Nanobody designs against a bdelloid phosphatidylcholine transfer protein

The binder covers a patch of phosphatidylcholine transfer protein from Bdelloidea where a largely hydrophobic loop lies beside a helix bearing aromatic side chains, with lysines around the edge. The starting nanobody meets this surface mainly through CDR2 and CDR3. Every structure and binding effect described here comes from computation, not measurement.

Target: MDPFLSIEELAREFDTPNLTDWKLFSQNSSLSCYRRTHQKLIYYKFFHHLPDISPDVLHNVVLDVEYRVVWDKYLKEGRKISDGDKNGIYWLMSMPLFMSNRDYTFVQEQGEYDIGDRHFYYASTHCEEFKNELPRKKIIRIENCQSQTIICTDGAKGSKTVVLYSEDPRGSFPKAAWSWAAKFGIPLYAKLTHNACKTYPQWIKDKNIIVPNVIEDDADSAAAETAAAAAAAASAIISPEDSVVDNDDSHNEQEQDQE

Starting nanobody: QVQLVESGGGSVQAGGSLRLSCAASGKTDSTWAFGWFRQAPGKEREGVAALLRVIDATYYADSVKGRFTVSLDNAKNTVYLQMNSLKPEDTALYYCAADSFGLLNLKDPDSAQYWGQGTQVTVSA

Predicted complex (target, then binder):
Amino acid sequence: MDPFLSIEELAREFDTPNLTDWKLFSQNSSLSCYRRTHQKLIYYKFFHHLPDISPDVLHNVVLDVEYRVVWDKYLKEGRKISDGDKNGIYWLMSMPLFMSNRDYTFVQEQGEYDIGDRHFYYASTHCEEFKNELPRKKIIRIENCQSQTIICTDGAKGSKTVVLYSEDPRGSFPKAAWSWAAKFGIPLYAKLTHNACKTYPQWIKDKNIIVPNVIEDDADSAAAETAAAAAAAASAIISPEDSVVDNDDSHNEQEQDQE
Amino acid sequence: QVQLVESGGGSVQAGGSLRLSCAASGKTDSTWAFGWFRQAPGKEREGVAALLRVIDATYYADSVKGRFTVSLDNAKNTVYLQMNSLKPEDTALYYCAADSFGLLNLKDPDSAQYWGQGTQVTVSA
Repeated sequence: MDPFLSIEELAREFDTPNLTDWKLFSQNSSLSCYRRTHQKLIYYKFFHHLPDISPDVLHNVVLDVEYRVVWDKYLKEGRKISDGDKNGIYWLMSMPLFMSNRDYTFVQEQGEYDIGDRHFYYASTHCEEFKNELPRKKIIRIENCQSQTIICTDGAKGSKTVVLYSEDPRGSFPKAAWSWAAKFGIPLYAKLTHNACKTYPQWIKDKNIIVPNVIEDDADSAAAETAAAAAAAASAIISPEDSVVDNDDSHNEQEQDQE
Repeated sequence: QVQLVESGGGSVQAGGSLRLSCAASGKTDSTWAFGWFRQAPGKEREGVAALLRVIDATYYADSVKGRFTVSLDNAKNTVYLQMNSLKPEDTALYYCAADSFGLLNLKDPDSAQYWGQGTQVTVSA
């Protein structure tokens, strides 16, 4: 049940997705999201196809935290952080309804790999404590999160992406938050991501008016940003109190977390 | 661009009722969320009630559950707040709020994209 896969296992998801024990949670014409709950962790698997966005553009967009604050409606704060020993990213994510907002401190790795005759862009993240980023009042610090993102060409002008994400979402989620995420939040996030990729070349041009057209490698958070935004919208562990909307997907879950 | 205009505020004795209205000018659709916030003198603005159209759901602060009802008249593009069993602590300036991205968090006023000017509600003992 480890959400981490080898690069080779992730690459196989493009050809033969392993959806055993996964439940379809949300989909539109470009994205499908599957969900699984196990031992109080929520796991997400995303498949995203952007037929007009090259893999390298998508990779750069998901790595650029400065750009993400511009286009991601769910991200209230996004900034690079350091505690002297390591570098990372801070995120503060907006939540709907009466849910406490969530924040994250995480580290990221990224790379590129050749498997056979295919080229992949890869990013992974995990939540990690940063000494100088203390918990904030009325905000829930997510302490357990992991993500993996792999991107490749669709064989033409576009890109395909697989994201694996898990977190302990902490706290209570009303059933309405799940319904909101499935019907609206995840589809909107897919649309916002697509639009962001289309506008990225112009944004970089405008940002670099005085500086040569070289993208600075500042963004170390691509997988967590994509998965966390979708997970923040999608992660609902229904509170016994204040529940207002019955969600049909609750019929098929194995166990609910206590929160 | 949307403008929100509240009406229906006033003075009432404890135990009474008031109905607030918020007319939205401009085009909205099912992706929008609407809600009500209030601010008492010397206090922070707080969420009261919200309506998320995409999931046809309503949500209330604990302090008003069972007493207040939020609703939407789609034909008039108007959001209502029916306030019953009013208490002196309900005295506040009431604001209509909206968000075109369906992300309205009653614990976080910064989640609102649009605000009305506010309408005063005064509840005397």

Residues are numbered sequentially along each chain, without an antibody numbering scheme. Swaps are always in the binder, and each design is compared with the baseline, the best sequence so far.

The first design, D29N+L106M, is predicted to strengthen binding. Binder position 29, in CDR1, has no steady contact in either form. In CDR3, M106 keeps the leucine's backbone hydrogen bond to target L97 and its packing on F98, and also packs against L97. Flexible methionine may fit this greasy loop more closely, though the swaps are not tested separately. Both enter the baseline.

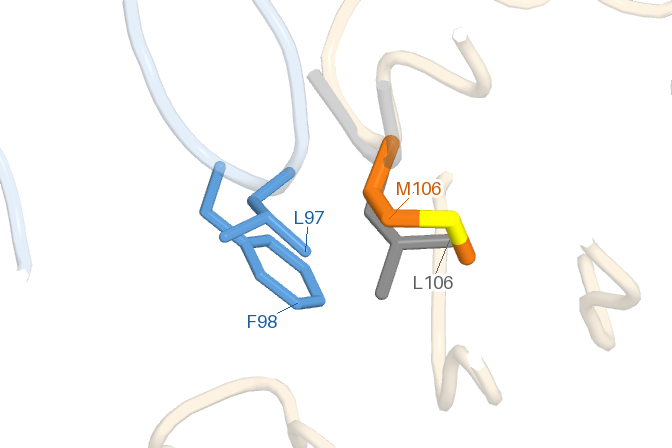
L106M beside target L97 and F98, with the old side chain gray, the new one orange and target residues blue. Here and below, any dashes link polar atoms that lie close in one sampled model; only those that persist from model to model count as bonds in the text.

V54Q+D108W is expected to reduce affinity sharply, and yields no reliable pose. In the baseline, V54 in CDR2 rests on target F184, while D108 in CDR3 forms a salt bridge with target K76 and a hydrogen bond with target N101. Tryptophan cannot supply that charge, a plausible cost, although the polar glutamine may contribute.

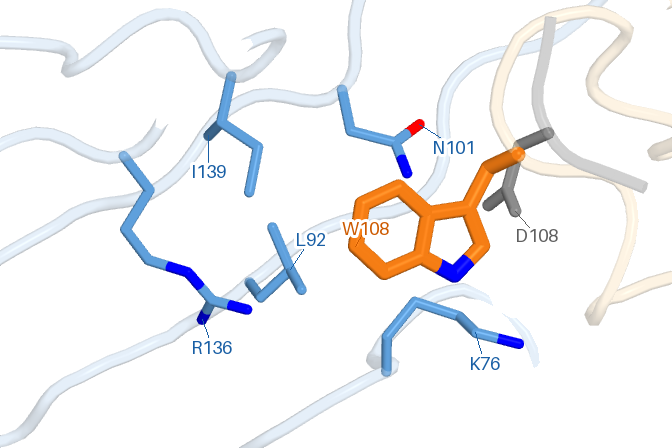
D108W with target K76, N101 and R136.

With Y59T+F101H, the nanobody is predicted to bind more tightly, and its pose shifts. T59 in CDR2 still packs on target L97 and F98 but gives up A176. H101 in CDR3 keeps target K73 and loses L188. These losses do not explain the gain; perhaps the smaller side chains let the binder settle differently. The pair is carried forward.

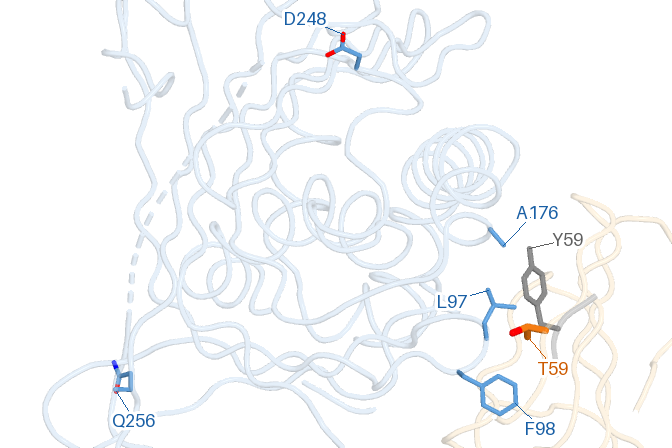
Y59T with target L97, F98 and A176.

T28I+L52F+G102S is predicted to be helpful. Binder position 28 has no stable contact before or after. In CDR2, F52 extends the leucine's packing on target L97 to P96 and W180. S102 in CDR3 retains the backbone hydrogen bond to target W180 and adds packing on F184. The pose moves, and binder L103 gains target K73. Fuller coverage of the loop and helix is a likely reason, and all three swaps join the baseline.

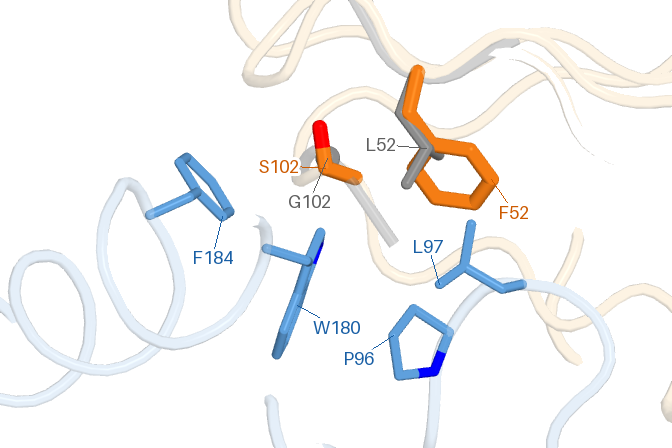
L52F and G102S among target P96, L97, W180 and F184.

I55Q+T58Q+L103W is predicted to weaken binding greatly, leaving no dependable pose. Binder I55 had lain along the target helix at A176, S179, W180 and K183, and L103 against target K73, Y74 and W180. Binder T58 only grazed target Q254. Glutamine may be too polar for the helix face, or tryptophan too large for the leucine's place. The baseline stands.

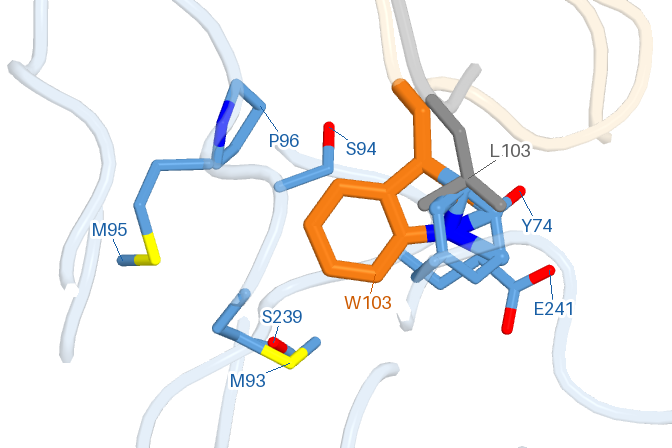
L103W with target Y74, M95 and P96.

L103I+K107N is predicted to be harmless, with no clear gain. In a shifted pose, I103 keeps target K73 and Y74 but loses W180, as does binder F52. N107 in CDR3 still packs on target F98 and adds a hydrogen bond to its backbone. The changes may offset each other or simply matter little. Neither swap is kept.

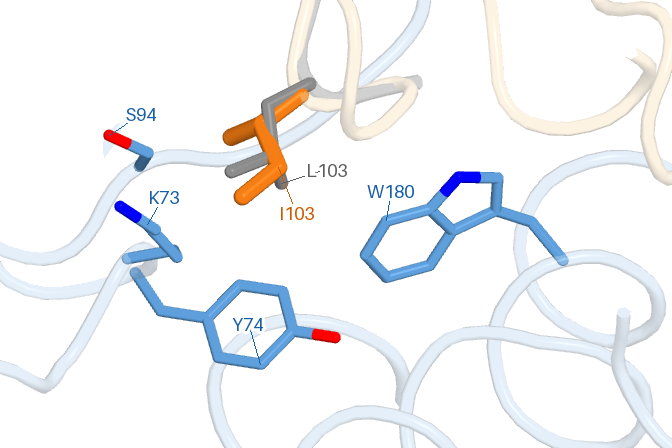
L103I with target K73, Y74 and W180.

For T59Y+M106D, the prediction is much weaker binding. Aspartate at 106 retains target F98 but loses both the packing and the backbone bond with L97, while Y59 adds target P174. The pose rearranges: binder F52 leaves target P96 and W180, and I55 leaves K183. New contacts, including a backbone bond from binder L104 to target F98, apparently do not compensate. A charge against this hydrophobic loop is a likely liability, and the restored tyrosine may be another.

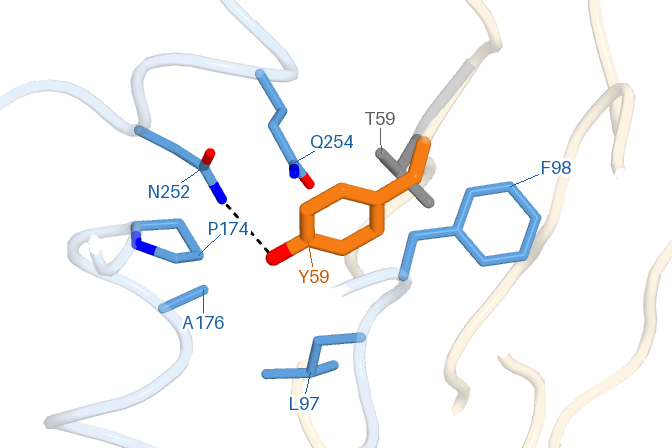
T59Y with target L97, F98 and P174.

L104V+N105W is expected to cut affinity steeply, and no trustworthy pose emerges. In the baseline, binder L104 pairs its backbone with target L97, and N105 hydrogen-bonds to target N101 and the backbones of M95 and M99. Tryptophan probably cannot reproduce that compact polar network, and branched valine might also disturb the backbone pairing.

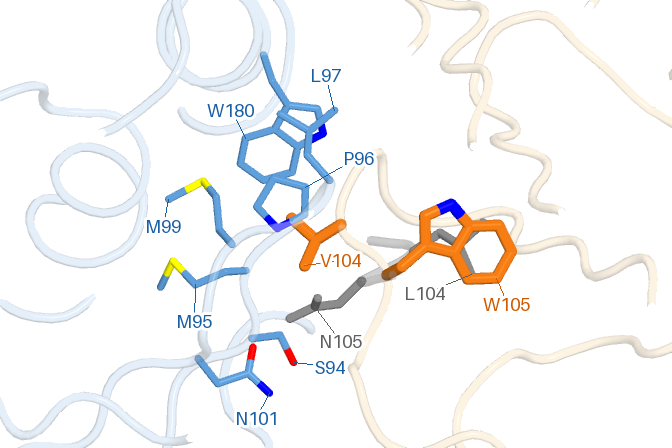
L104V and N105W with target M95, L97, M99 and N101.

N29F+M106L+K107D is predicted to be very harmful. Binder position 29 still makes no lasting contact. L106 keeps its backbone bond but loses packing on target L97, and D107 stays on target F98. Binder F52 loses target W180, while N105 gains P96. Such modest changes hardly account for the drop, though reduced hydrophobic cover and the charge reversal beside F98 are candidates.

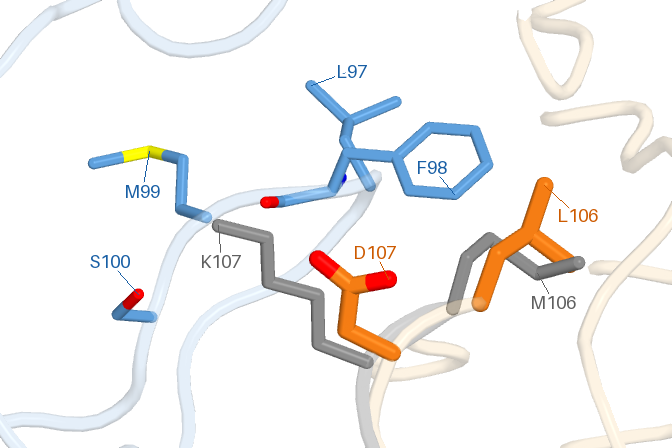
M106L and K107D with target L97, F98 and M99.

The nanobody carrying F52L+M106S is predicted to bind far more weakly and has no convincing pose. Both swaps shrink side chains that lay on target L97. Leucine at 52 is compatible with a pose in the starting design, so suspicion falls on the small, polar serine or on the combined loss of packing. The baseline keeps F52 and M106.

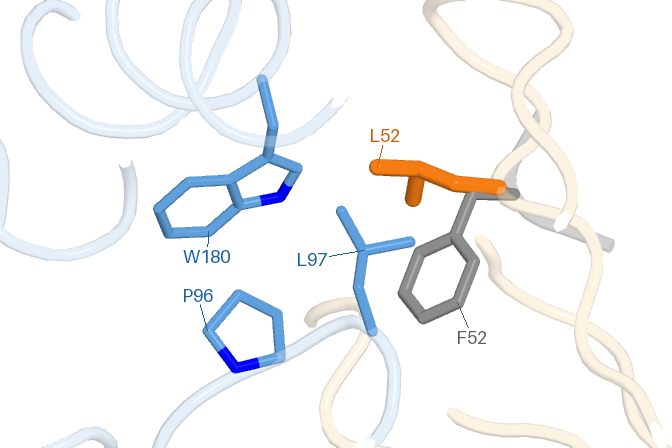
F52L with target P96, L97 and W180.

H101W+K107Y is expected to enhance affinity. Where histidine touched only target K73, W101 also reaches L188, S239 and P240. Y107 keeps target F98 and adds M99. Both large rings appear to cover additional nonpolar surface, though their separate shares are unknown. This design becomes the baseline.

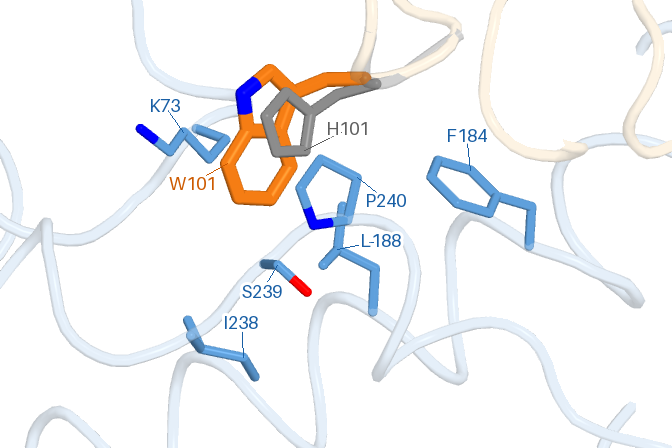
H101W with target K73, L188, S239 and P240.

K27R+N105L+M106R is predicted to weaken binding severely, with no credible pose. Binder K27 in CDR1 had no steady partner, so the CDR3 swaps are the likelier causes. Leucine cannot make the side-chain hydrogen bonds of N105, and arginine brings a charge to where M106 lay on target L97 and F98.

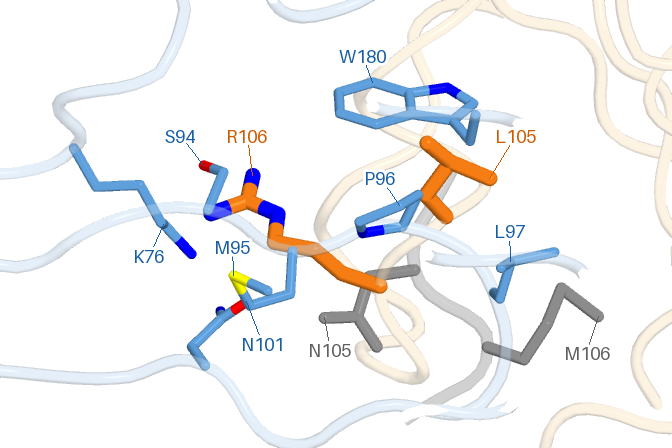
N105L and M106R with target M95, L97 and N101.

S30F+Y107Q is expected to reduce affinity substantially. Binder S30 in CDR1 brushed target V244, whereas F30 finds no stable partner. Q107 keeps target F98 and hydrogen-bonds to its backbone and to S100, but loses M99. The added bonds may be a poor trade for aromatic packing, and an exposed phenylalanine could also carry a cost.

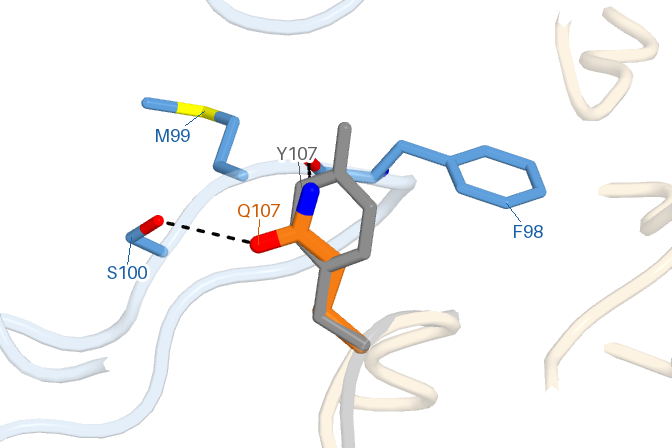
Y107Q with target F98, M99 and S100.

F52E+V54Y is predicted to be harmful. In this baseline F52 packs on target P96 and L97; glutamate retains only L97, and binder T59 loses its own contact with that leucine. Y54 adds target K183 to F184. That extra reach seems not to repay replacing a ring with a charge beside the hydrophobic loop.

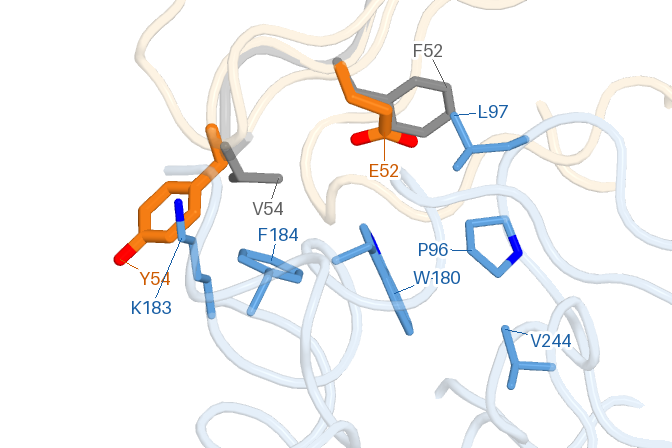
F52E and V54Y with target P96, L97, K183 and F184.

With S102F+Y107L, binding is predicted to weaken markedly, and the pose becomes uncertain. Binder S102 sat close enough to the helix for its backbone to bond with target W180. Glycine also makes that bond, so phenylalanine may simply be too big here. Leucine also removes the ring that covered target F98 and M99.

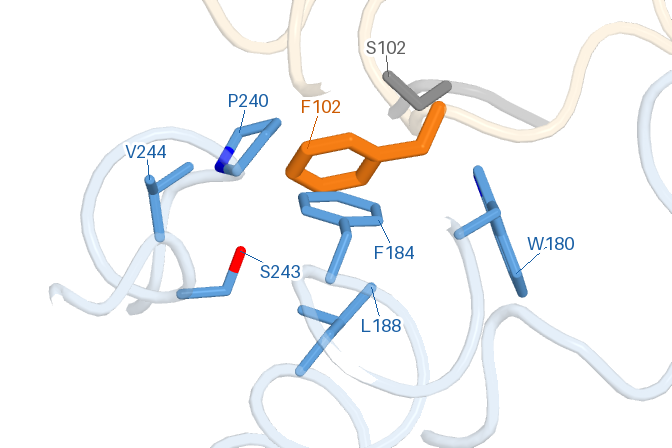
S102F with target W180, F184 and L188.

T59Y+W101F, which restores two starting residues, is predicted to bind much more weakly. The pose shifts, and F101 holds only target K73, giving up L188, S239 and P240. Y59 regains target A176. Losing the tryptophan's reach is a plausible cost, but tyrosine at 59 again accompanies the poorer design and may share the blame.

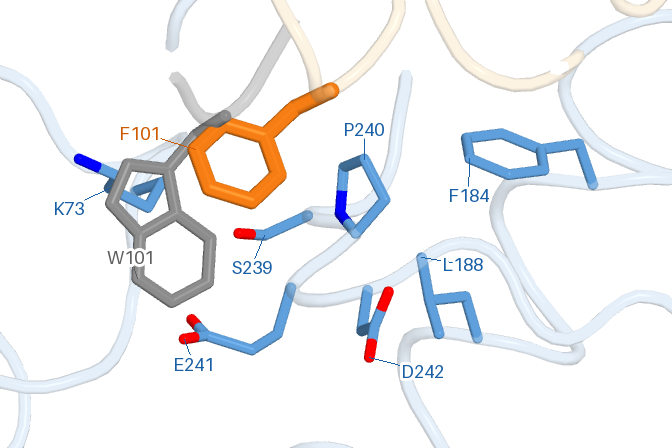
W101F with target K73, L188, S239 and P240.

F52W+L104M is expected to lower affinity considerably. Despite its size, W52 touches only target L97 and loses P96, and binder T59 loses L97 too. M104 preserves the backbone bond to target L97. The larger ring may fit poorly, although these small contact changes leave the size of the drop unexplained.

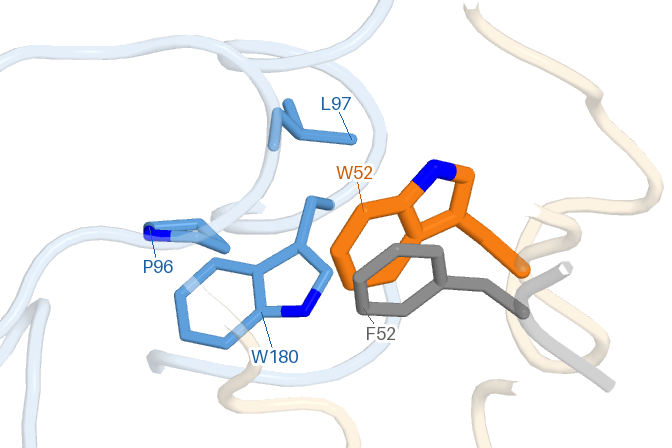
F52W with target P96, L97 and W180.

The best design overall is the baseline established by H101W+K107Y. Relative to the start it carries T28I+D29N+L52F+Y59T+F101W+G102S+L106M+K107Y, and it is predicted to bind far more tightly, with a confidently modelled interface. In that model binder N29 also hydrogen-bonds to target E241, and framework E44 forms a salt bridge with target K138.

Final nanobody: QVQLVESGGGSVQAGGSLRLSCAASGKINSTWAFGWFRQAPGKEREGVAALFRVIDATTYADSVKGRFTVSLDNAKNTVYLQMNSLKPEDTALYYCAADSWSLLNMYDPDSAQYWGQGTQVTVSA

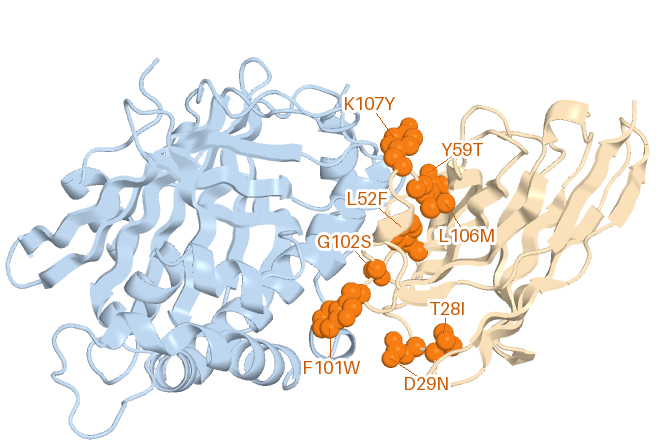
The final complex, with the target pale blue, the binder pale orange and side chains that differ from the start as orange spheres.

The predictions favor a binder that grips the target loop from M95 to M99 through its backbone and covers its hydrophobic side chains. Binder L104 and M106 pair with the L97 backbone, N105 supplies compact hydrogen bonding, and D108 offers a negative charge to target K76. Around the loop, the favored side chains are phenylalanine at 52, a small threonine at 59, methionine at 106 and tyrosine at 107. Toward the helix and its neighbors, the models favor aliphatic residues at binder 54, 55 and 103, a small residue at 102, and tryptophan at 101 spanning target K73, L188 and P240.

The predictions argue against charge at binder 52 or 106, aspartate at 107, replacing N105 or D108 with hydrophobic residues, and large rings at 59, 102 or 103. Since every design combines swaps, these preferences are inferences about positions that are never tested alone.